Engineer: The target is a plasmid stabilization protein from Niveispirillum: MPIAMKVVWRPAALADLSRLISHIAMDNPSAAARLSRRLRQAAENLPIFPYKGRVGAIPDTRELVTVQPYIIVYKVVPDENSLDVLRVWHAAQSRQEVD

The starting binder is an antibody Fv: VH: EVQLLESGGGLVQPGGSLRLSCAASGFTFSLRSMNWVRQAPGKGLEWVSSINADDGSTYYADSLKGRFTISRDNSKNTLYLQMNSLRAEDTAVYYCARDRHIDFDIWGQGTLVTVSS VL: QSVLTQPPSASGTPGQRVTISCTGTSSDVGGLDDVSWYQQLPGTAPKLLIYGNSERASGVPNRFSGSKSGTSASLAISGLRSEDFADYYCGTLLFDTRRRVFGGGTRLEIK

Predicted starting complex, target first:
Amino acid sequence: MPIAMKVVWRPAALADLSRLISHIAMDNPSAAARLSRRLRQAAENLPIFPYKGRVGAIPDTRELVTVQPYIIVYKVVPDENSLDVLRVWHAAQSRQEVD
Amino acid sequence: EVQLLESGGGLVQPGGSLRLSCAASGFTFSLRSMNWVRQAPGKGLEWVSSINADDGSTYYADSLKGRFTISRDNSKNTLYLQMNSLRAEDTAVYYCARDRHIDFDIWGQGTLVTVSS
Amino acid sequence: QSVLTQPPSASGTPGQRVTISCTGTSSDVGGLDDVSWYQQLPGTAPKLLIYGNSERASGVPNRFSGSKSGTSASLAISGLRSEDFADYYCGTLLFDTRRRVFGGGTRLEIK
């Protein structure tokens, strides 16, 4: 078996996720927990088909949109056998509107 | 040894054209996104253009739209920048740079482009 | 015009510690994306020092360190040596404009 790509969450992506989850948890802790698991699992599954996300707005990135309305921005670095999660944001809001 | 080596710089008149090349060695060129970054004399660094490894999509700084074209030839391990309609403000050292996780981990030594009458 | 603000110069004496700041202009920009730092020795190309806010690039001595808090990042250089005379640039992705950007650069002089 080839060695599976390592999914690496960059500091900015972890901060995005934490902010998003904390906001939801104020009103609905169980929904926040479910969303966190779905987002993490969606990212961990990317190595199966690393390029299934659409070409991202940011150069050299892709966007996974399967956990609506959230977007996982990631980058594939095949010669380092890694897939880096760069950002997580809400599709209905611009990045400028996210605290 | 990972190396990037730019060439093709020189003196050109305003309105002229120039094609820069960047020869890459020591890594699998086709797997890495590549960039051009420039630095006017005595000034700071300015990103110019990027080309994606996976699908060849290209990106440009707004100030350069329509005048510059980035391209690559993976069979020759070479990155290109076609510069048209050159202006005095395009005078700079032009570097090619390799992507790593959205930062530039390998840089060439640069090639000087001077746009002057 | 850079959206990342650095002091244009800094100075120190051999053996001292200096810090160079890099400040974004909004809570989301520069402050949310990872920051990198580049060293440019006189007459040479830039070289990556720090990526991911605080990770040293291969071969970079541990007297170079990086940090980030909010919209501000910092490069610290301890045990200053004469060979540290260089220009230092921070860099990041501008989230909303989809652009790679650099700070204006800081010239570090060793007195």

Where does it sit?

Analyst: Numbering each chain sequentially, the heavy chain covers the target loop around Pro59 and Asp60 and an acidic patch of Asp79, Glu80 and Asp84. The light chain meets target Arg10, Ile58, Arg87 and Trp89. All structures and effects here are computed predictions, so real binding may differ.

Engineer: Heavy-chain Asn52 hydrogen-bonds to the target Asp60 backbone, and light-chain Asp28 grazes the target's tail. Would heavy-chain N52Y with light-chain D28S strengthen the grip?

Analyst: No, predicted binding stays roughly where it was, so the starting design stays. The tyrosine rests against target Pro59 and Asp60, but the binder shifts and heavy-chain Asp54 loses its salt bridge to target Arg62. Gains and losses may cancel.

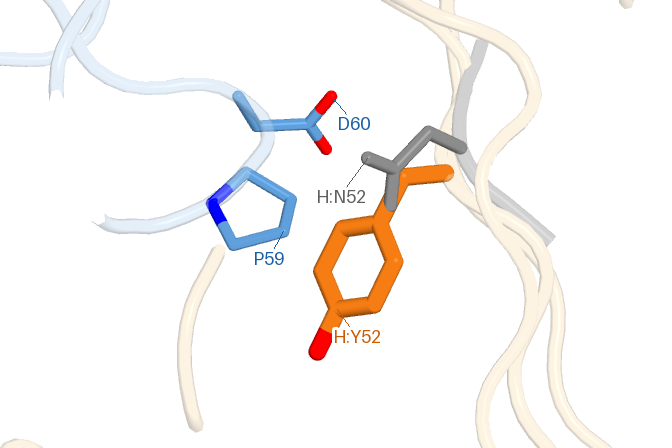
Heavy-chain N52Y beside target Pro59 and Asp60, with the old side chain gray, the new one orange and target residues blue. Only one of the repeated predictions is pictured each time, with dashes for its possible hydrogen bonds; the discussion ignores those that don't recur across predictions.

Engineer: Light-chain Gly52 skims target Arg10 and Pro11, while light-chain Arg100 pairs with target Asp60. Is the interaction likely to be reinforced by G52L/R100N?

Analyst: No, it is predicted to be badly undermined. The mutant cannot be placed reliably, so crowding by leucine and a lost charge pair are only possible causes.

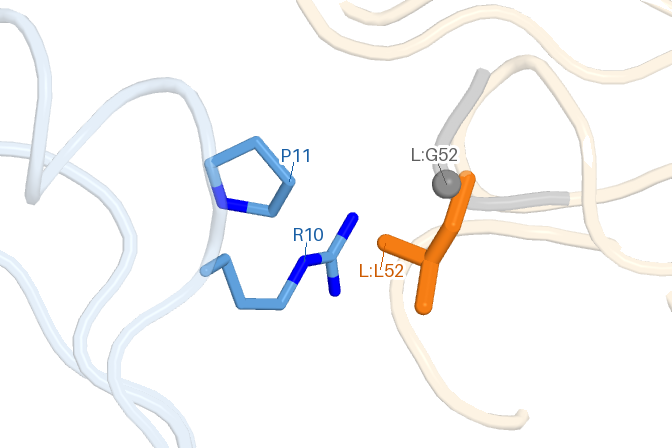
Light-chain G52L near target Arg10 and Pro11.

Engineer: Heavy-chain Leu31 lies against target Pro78 and Asp79, and heavy-chain His101 hydrogen-bonds to target Asp84. Does L31N/H101R impair binding?

Analyst: Yes, predicted binding is impaired. The modelled arrangement is too uncertain to show which mutation is responsible.

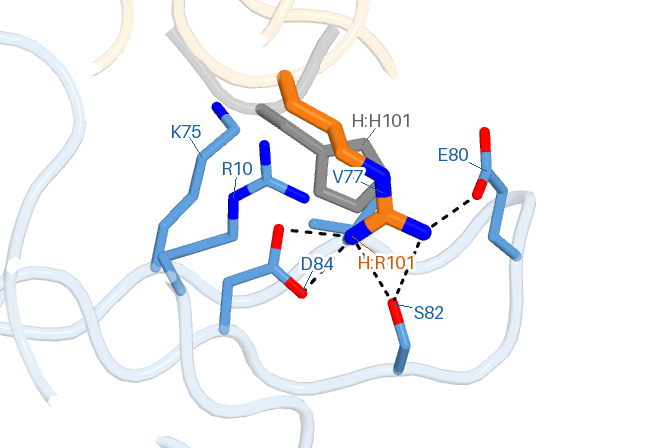
Heavy-chain H101R with target Lys75, Glu80 and Asp84.

Engineer: Heavy-chain Ser50 brushes target Pro59, and heavy-chain Asp99 pairs with target Lys75 near Asp60. Light-chain Asp28 grazes the tail, while light-chain Asp34 holds target Arg10, Pro11 and Ala12. Would heavy-chain S50L/D99S with light-chain D28S/D34Y strengthen the grip?

Analyst: No, the expected grip is far weaker, with no dependable placement. Removing two aspartates that form salt bridges plausibly hurts, though neither change is isolated.

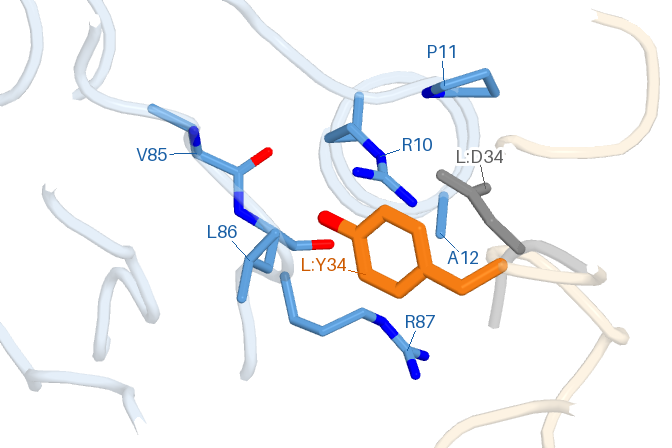
Light-chain D34Y overlaid on the earlier pose, near target Arg10, Pro11 and Ala12.

Engineer: Heavy-chain Leu31 contacts target Pro78 and Asp79, while light-chain Leu32 hardly reaches target Ala12 and Arg19. Is heavy-chain L31G with light-chain L32N likely to reinforce the interaction?

Analyst: No, it is predicted to undermine it. Glycine only skims target Pro78 and the asparagine remains peripheral, so lost packing may be the cost.

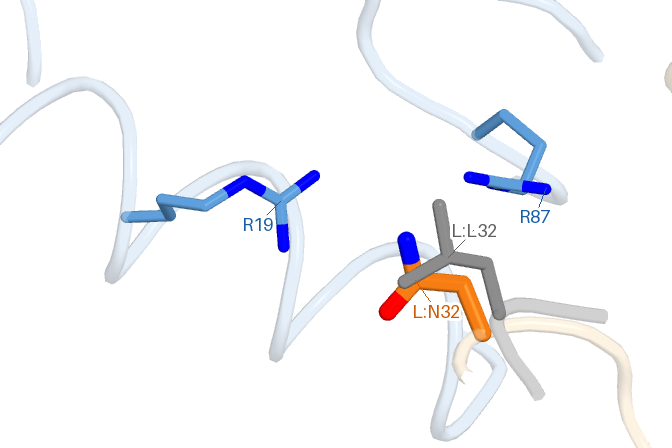
Light-chain L32N near target Arg19 and Arg87.

Engineer: Heavy-chain Arg32 forms salt bridges with target Asp79 and Glu80, and light-chain Asp96 touches target Gln96. Does heavy-chain R32K with light-chain D96S impair binding?

Analyst: No, it greatly improves predicted binding, and this becomes the best design so far. The lysine pairs only with target Asp79, the serine has no lasting contact, and heavy-chain His101 settles against target Val77 and Glu80. That repacking may help, as may removing a negative charge near the target's acidic tail.

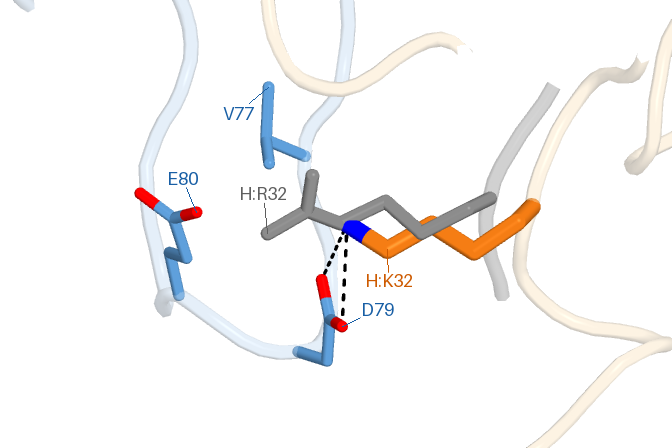
Heavy-chain R32K with target Val77, Asp79 and Glu80.

Engineer: Now heavy-chain Asn52 bonds to the target Asp60 backbone, and heavy-chain His101 to target Lys75, Glu80 and Asp84. Light-chain Leu93 touches target Ile58, and light-chain Ser96 is free. Would heavy-chain N52T/H101R with light-chain L93I/S96D strengthen the grip?

Analyst: No, the modelled grip weakens sharply. The arginine pairs with target Glu80 and Asp84, and threonine and isoleucine both touch the target's Asp60 loop, but heavy-chain Ser33, Trp47 and Tyr59 lose contacts there. Those losses, or the restored negative charge, may outweigh the new bridges.

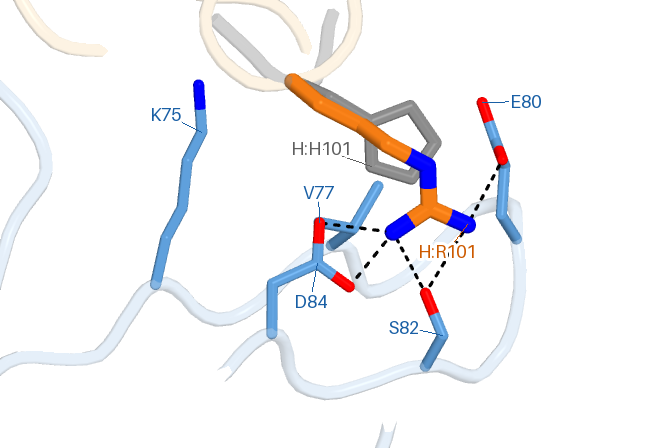
Heavy-chain H101R among target Glu80, Ser82 and Asp84.

Engineer: Heavy-chain Leu31 now only brushes target Pro78 and Asp79, while heavy-chain Asn52 has its backbone bond to target Asp60. Is the interaction likely to be reinforced by L31N/N52S?

Analyst: No, it is expected to be severely undermined. The serine bonds to target Asp60, but the new asparagine scarcely reaches target Asp79. Heavy-chain Trp47 and Asp54 lose packing against target Pro59 and Tyr51 respectively, suggesting a poorer fit.

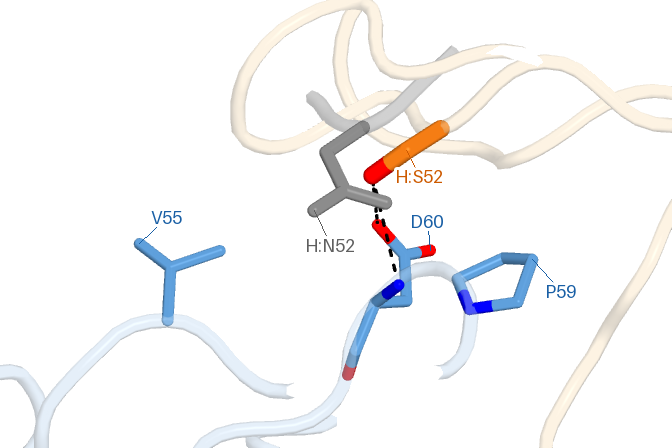
Heavy-chain N52S beside target Pro59 and Asp60.

Engineer: Heavy-chain Lys32 pairs with target Asp79, and heavy-chain Asn52 holds the target Asp60 backbone. Does K32R/N52S impair binding?

Analyst: Yes, computed binding is impaired. Arginine regains target Glu80, but serine makes little contact and heavy-chain Tyr59 lets go of target Gly56 and Ile58. A looser hold on that loop may be the cause.

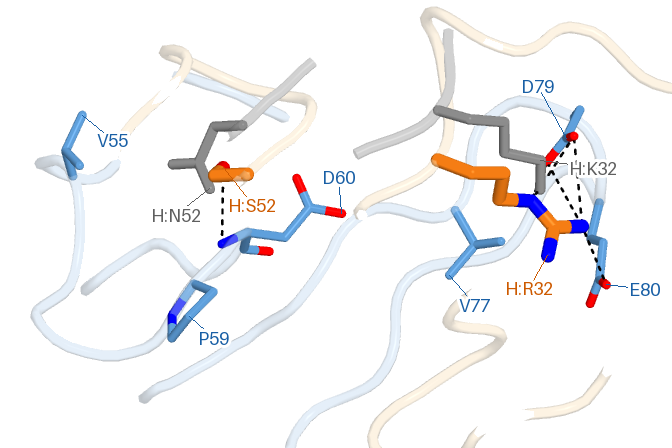
Heavy-chain K32R/N52S with target Asp60, Asp79 and Glu80.

Engineer: Heavy-chain His101 hydrogen-bonds to target Glu80 and Asp84, and light-chain Leu93 leans on target Ile58. Would heavy-chain H101R with light-chain L93Q strengthen the grip?

Analyst: Yes, it strengthens predicted binding, and both mutations join the best design so far. Arginine forms salt bridges with both acids, while glutamine keeps the Ile58 contact. A full positive charge probably suits this patch, although the earlier H101R mutants show that it guarantees no gain.

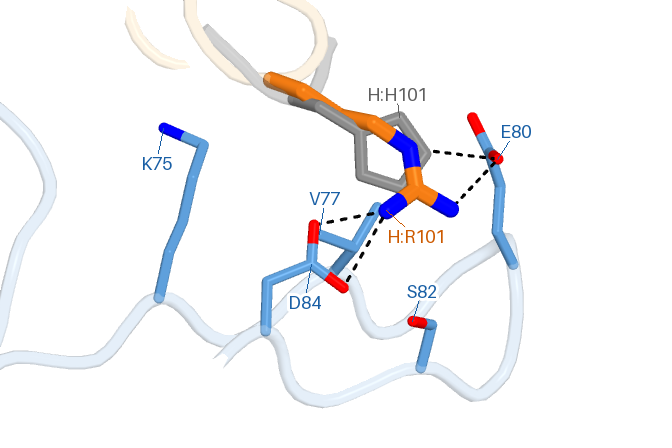
Heavy-chain H101R with target Val77, Glu80 and Asp84.

Engineer: Heavy-chain Asn52 still bonds to target Asp60, and the backbone of light-chain Val29 bonds to target Arg87. Is heavy-chain N52S with light-chain V29P likely to reinforce the interaction?

Analyst: No, the prediction is that it undermines it. Proline adds contact with target Trp89, but the binder shifts. Target Asp60 loses its bonds to heavy-chain positions 33 and 52 and lies near heavy-chain Asp54 and Asp55, which may repel it.

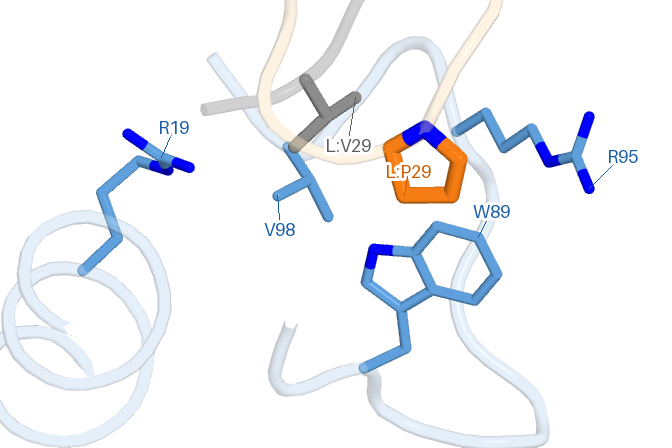
Light-chain V29P near target Arg19 and Trp89.

Engineer: Heavy-chain Asp54 meets target Tyr51 and Arg62. On the light chain, Phe95 lies against target Ile58 and Trp89, Arg98 meets target Ala57 and Glu97, and Arg100 grazes target Pro59. Does heavy-chain D54V with light-chain F95L/R98K/R100Y impair binding?

Analyst: Yes, predicted binding is heavily impaired, and no trustworthy arrangement emerges. Losing a salt bridge and an aromatic ring could matter, but the causes cannot be separated.

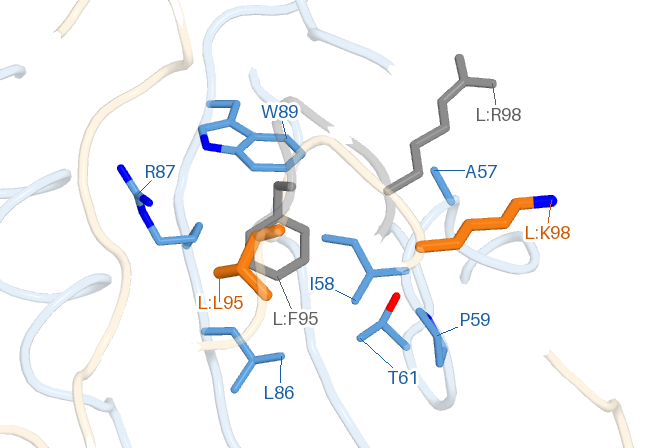
Light-chain F95L/R98K near target Ala57, Ile58 and Trp89.

Engineer: Heavy-chain Leu31 currently has no stable contact, and light-chain Val29 bonds through its backbone to target Arg87. Would heavy-chain L31N with light-chain V29P strengthen the grip?

Analyst: No, it weakens the modelled grip. Asparagine bonds to target Asp79, and proline keeps the backbone bond while touching target Arg19, so the contacts do not explain the decline.

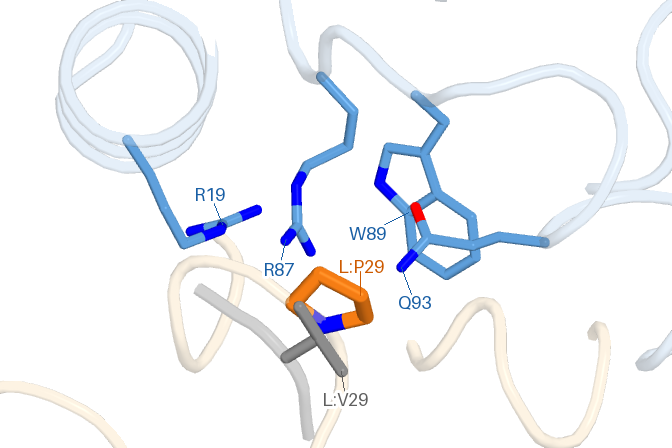
Light-chain V29P with target Arg19, Arg87 and Trp89.

Engineer: On the heavy chain, Lys32 pairs with target Asp79, Asn52 bonds to target Asp60, and Ala53 has no steady partner. Light-chain Val29 bonds to target Arg87. Is the interaction likely to be reinforced by heavy-chain K32R/N52S/A53S with light-chain V29P?

Analyst: Yes, it is predicted to be reinforced, making this the best design so far. Both serines hydrogen-bond to target Asp60, arginine bridges target Asp79 and Glu80, and proline nestles against target Trp89, Gln93 and Ser94. Only A53S is absent from the earlier losing mutants, so the serines may cooperate, but it is never tested alone.

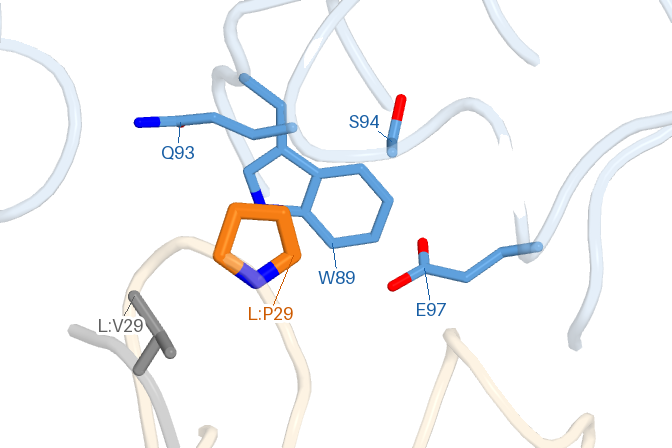
Light-chain V29P beside target Trp89, Gln93 and Ser94.

Engineer: Heavy-chain Leu31 again rests on target Pro78 and Asp79, and light-chain Asp33 pairs with target Arg10 and Arg87. Does heavy-chain L31N with light-chain D33G impair binding?

Analyst: No, predicted binding is left about intact, though the mutations are not kept. Glycine gives up both salt bridges, while asparagine bonds to target Asp79. The bridges may contribute little, or the new bond may compensate.

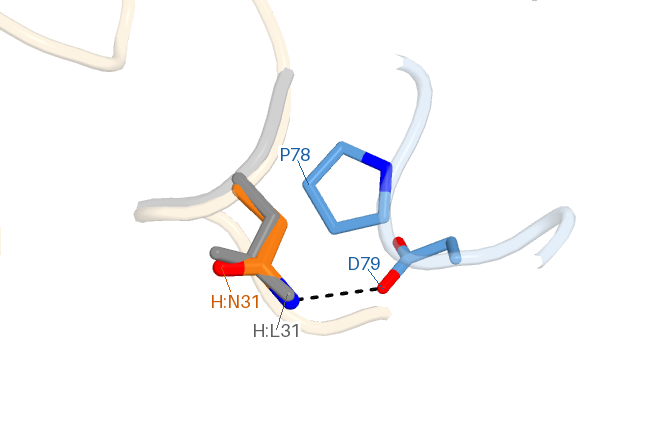
Heavy-chain L31N beside target Pro78 and Asp79.

Engineer: Heavy-chain Leu31 has those same contacts, and light-chain Asn53 skims target Pro11. Would heavy-chain L31N with light-chain N53D strengthen the grip?

Analyst: No, the expected grip weakens. The asparagine bonds to target Asp79 and the aspartate stays marginal. Heavy-chain Arg101 loses its bridge to target Glu80, and light-chain Asp33 its bridge to target Arg10, which may contribute.

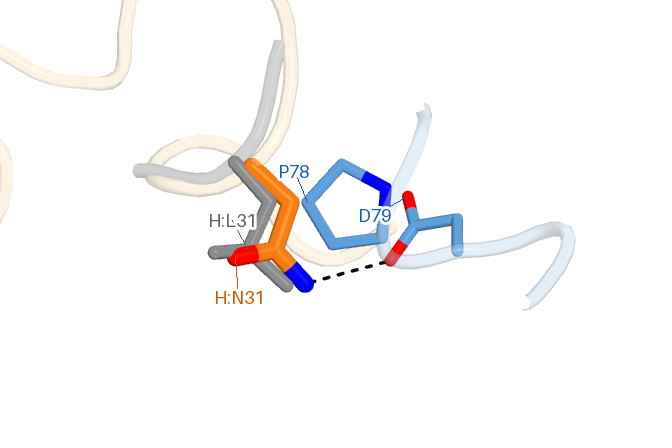
Heavy-chain L31N with target Pro78 and Asp79.

Engineer: Heavy-chain Ser50 sits against target Pro59, which heavy-chain Ile51 just brushes. Is the interaction likely to be reinforced by S50D/I51Y?

Analyst: No, it is predicted to be greatly undermined. Neither new residue keeps a contact, and heavy-chain Ser33 loses contacts with target Pro59 and Asp60. Extra charge and bulk probably disturb the fit around this acidic loop.

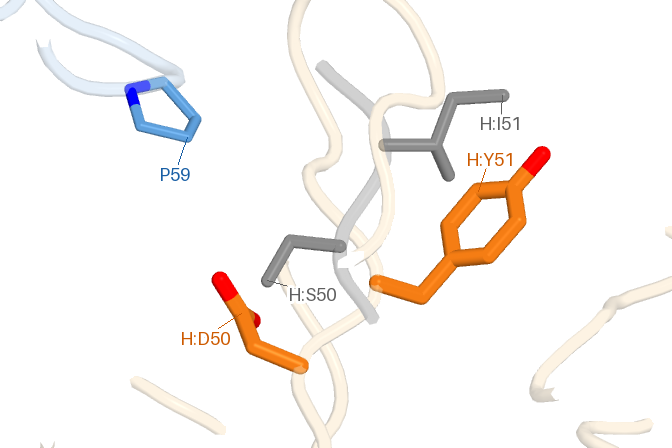
Heavy-chain S50D/I51Y near target Pro59.

Engineer: Which design is best overall?

Analyst: The one carrying heavy-chain N52S/A53S/H101R and light-chain V29P/L93Q/D96S. Its interface is confidently modelled, and it is predicted to bind far better than the start: VH: EVQLLESGGGLVQPGGSLRLSCAASGFTFSLRSMNWVRQAPGKGLEWVSSISSDDGSTYYADSLKGRFTISRDNSKNTLYLQMNSLRAEDTAVYYCARDRRIDFDIWGQGTLVTVSS VL: QSVLTQPPSASGTPGQRVTISCTGTSSDPGGLDDVSWYQQLPGTAPKLLIYGNSERASGVPNRFSGSKSGTSASLAISGLRSEDFADYYCGTQLFSTRRRVFGGGTRLEIK

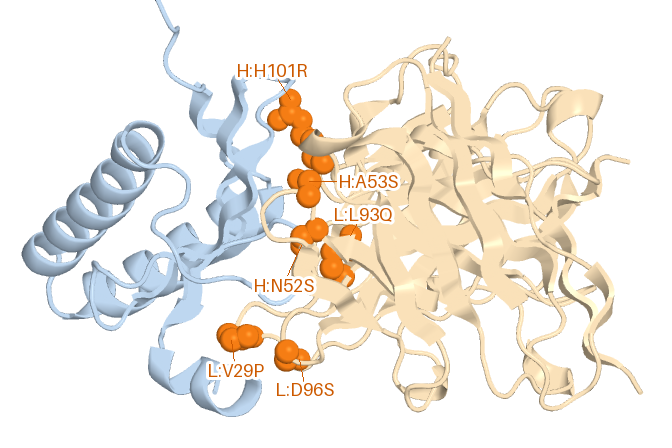
The final complex, with the target pale blue, the binder pale orange and side chains that differ from the start as orange spheres.

Engineer: What does this target want from a binder?

Analyst: The predictions favor positive side chains at heavy-chain 32 and 101, facing target Asp79, Glu80 and Asp84. They favor keeping aspartates at heavy-chain 54 and 99 and light-chain 34, opposite target Arg62, Lys75 and Arg10 respectively. Target Asp60 suits small hydrogen-bond donors at heavy-chain 52 and 53 together. Heavy-chain Tyr59 and Ile102 and light-chain Pro29 and Phe95 cover the nonpolar surface around target Ile58, Leu86 and Trp89.

They argue against added acid or bulk at heavy-chain 50 and 51, an acid at light-chain 96, and shrinking heavy-chain Asn52 without the neighboring serine. No mutant replacing heavy-chain Leu31 comes out ahead. Every mutant combines changes, so these preferences are best treated as dependent on the surrounding residues.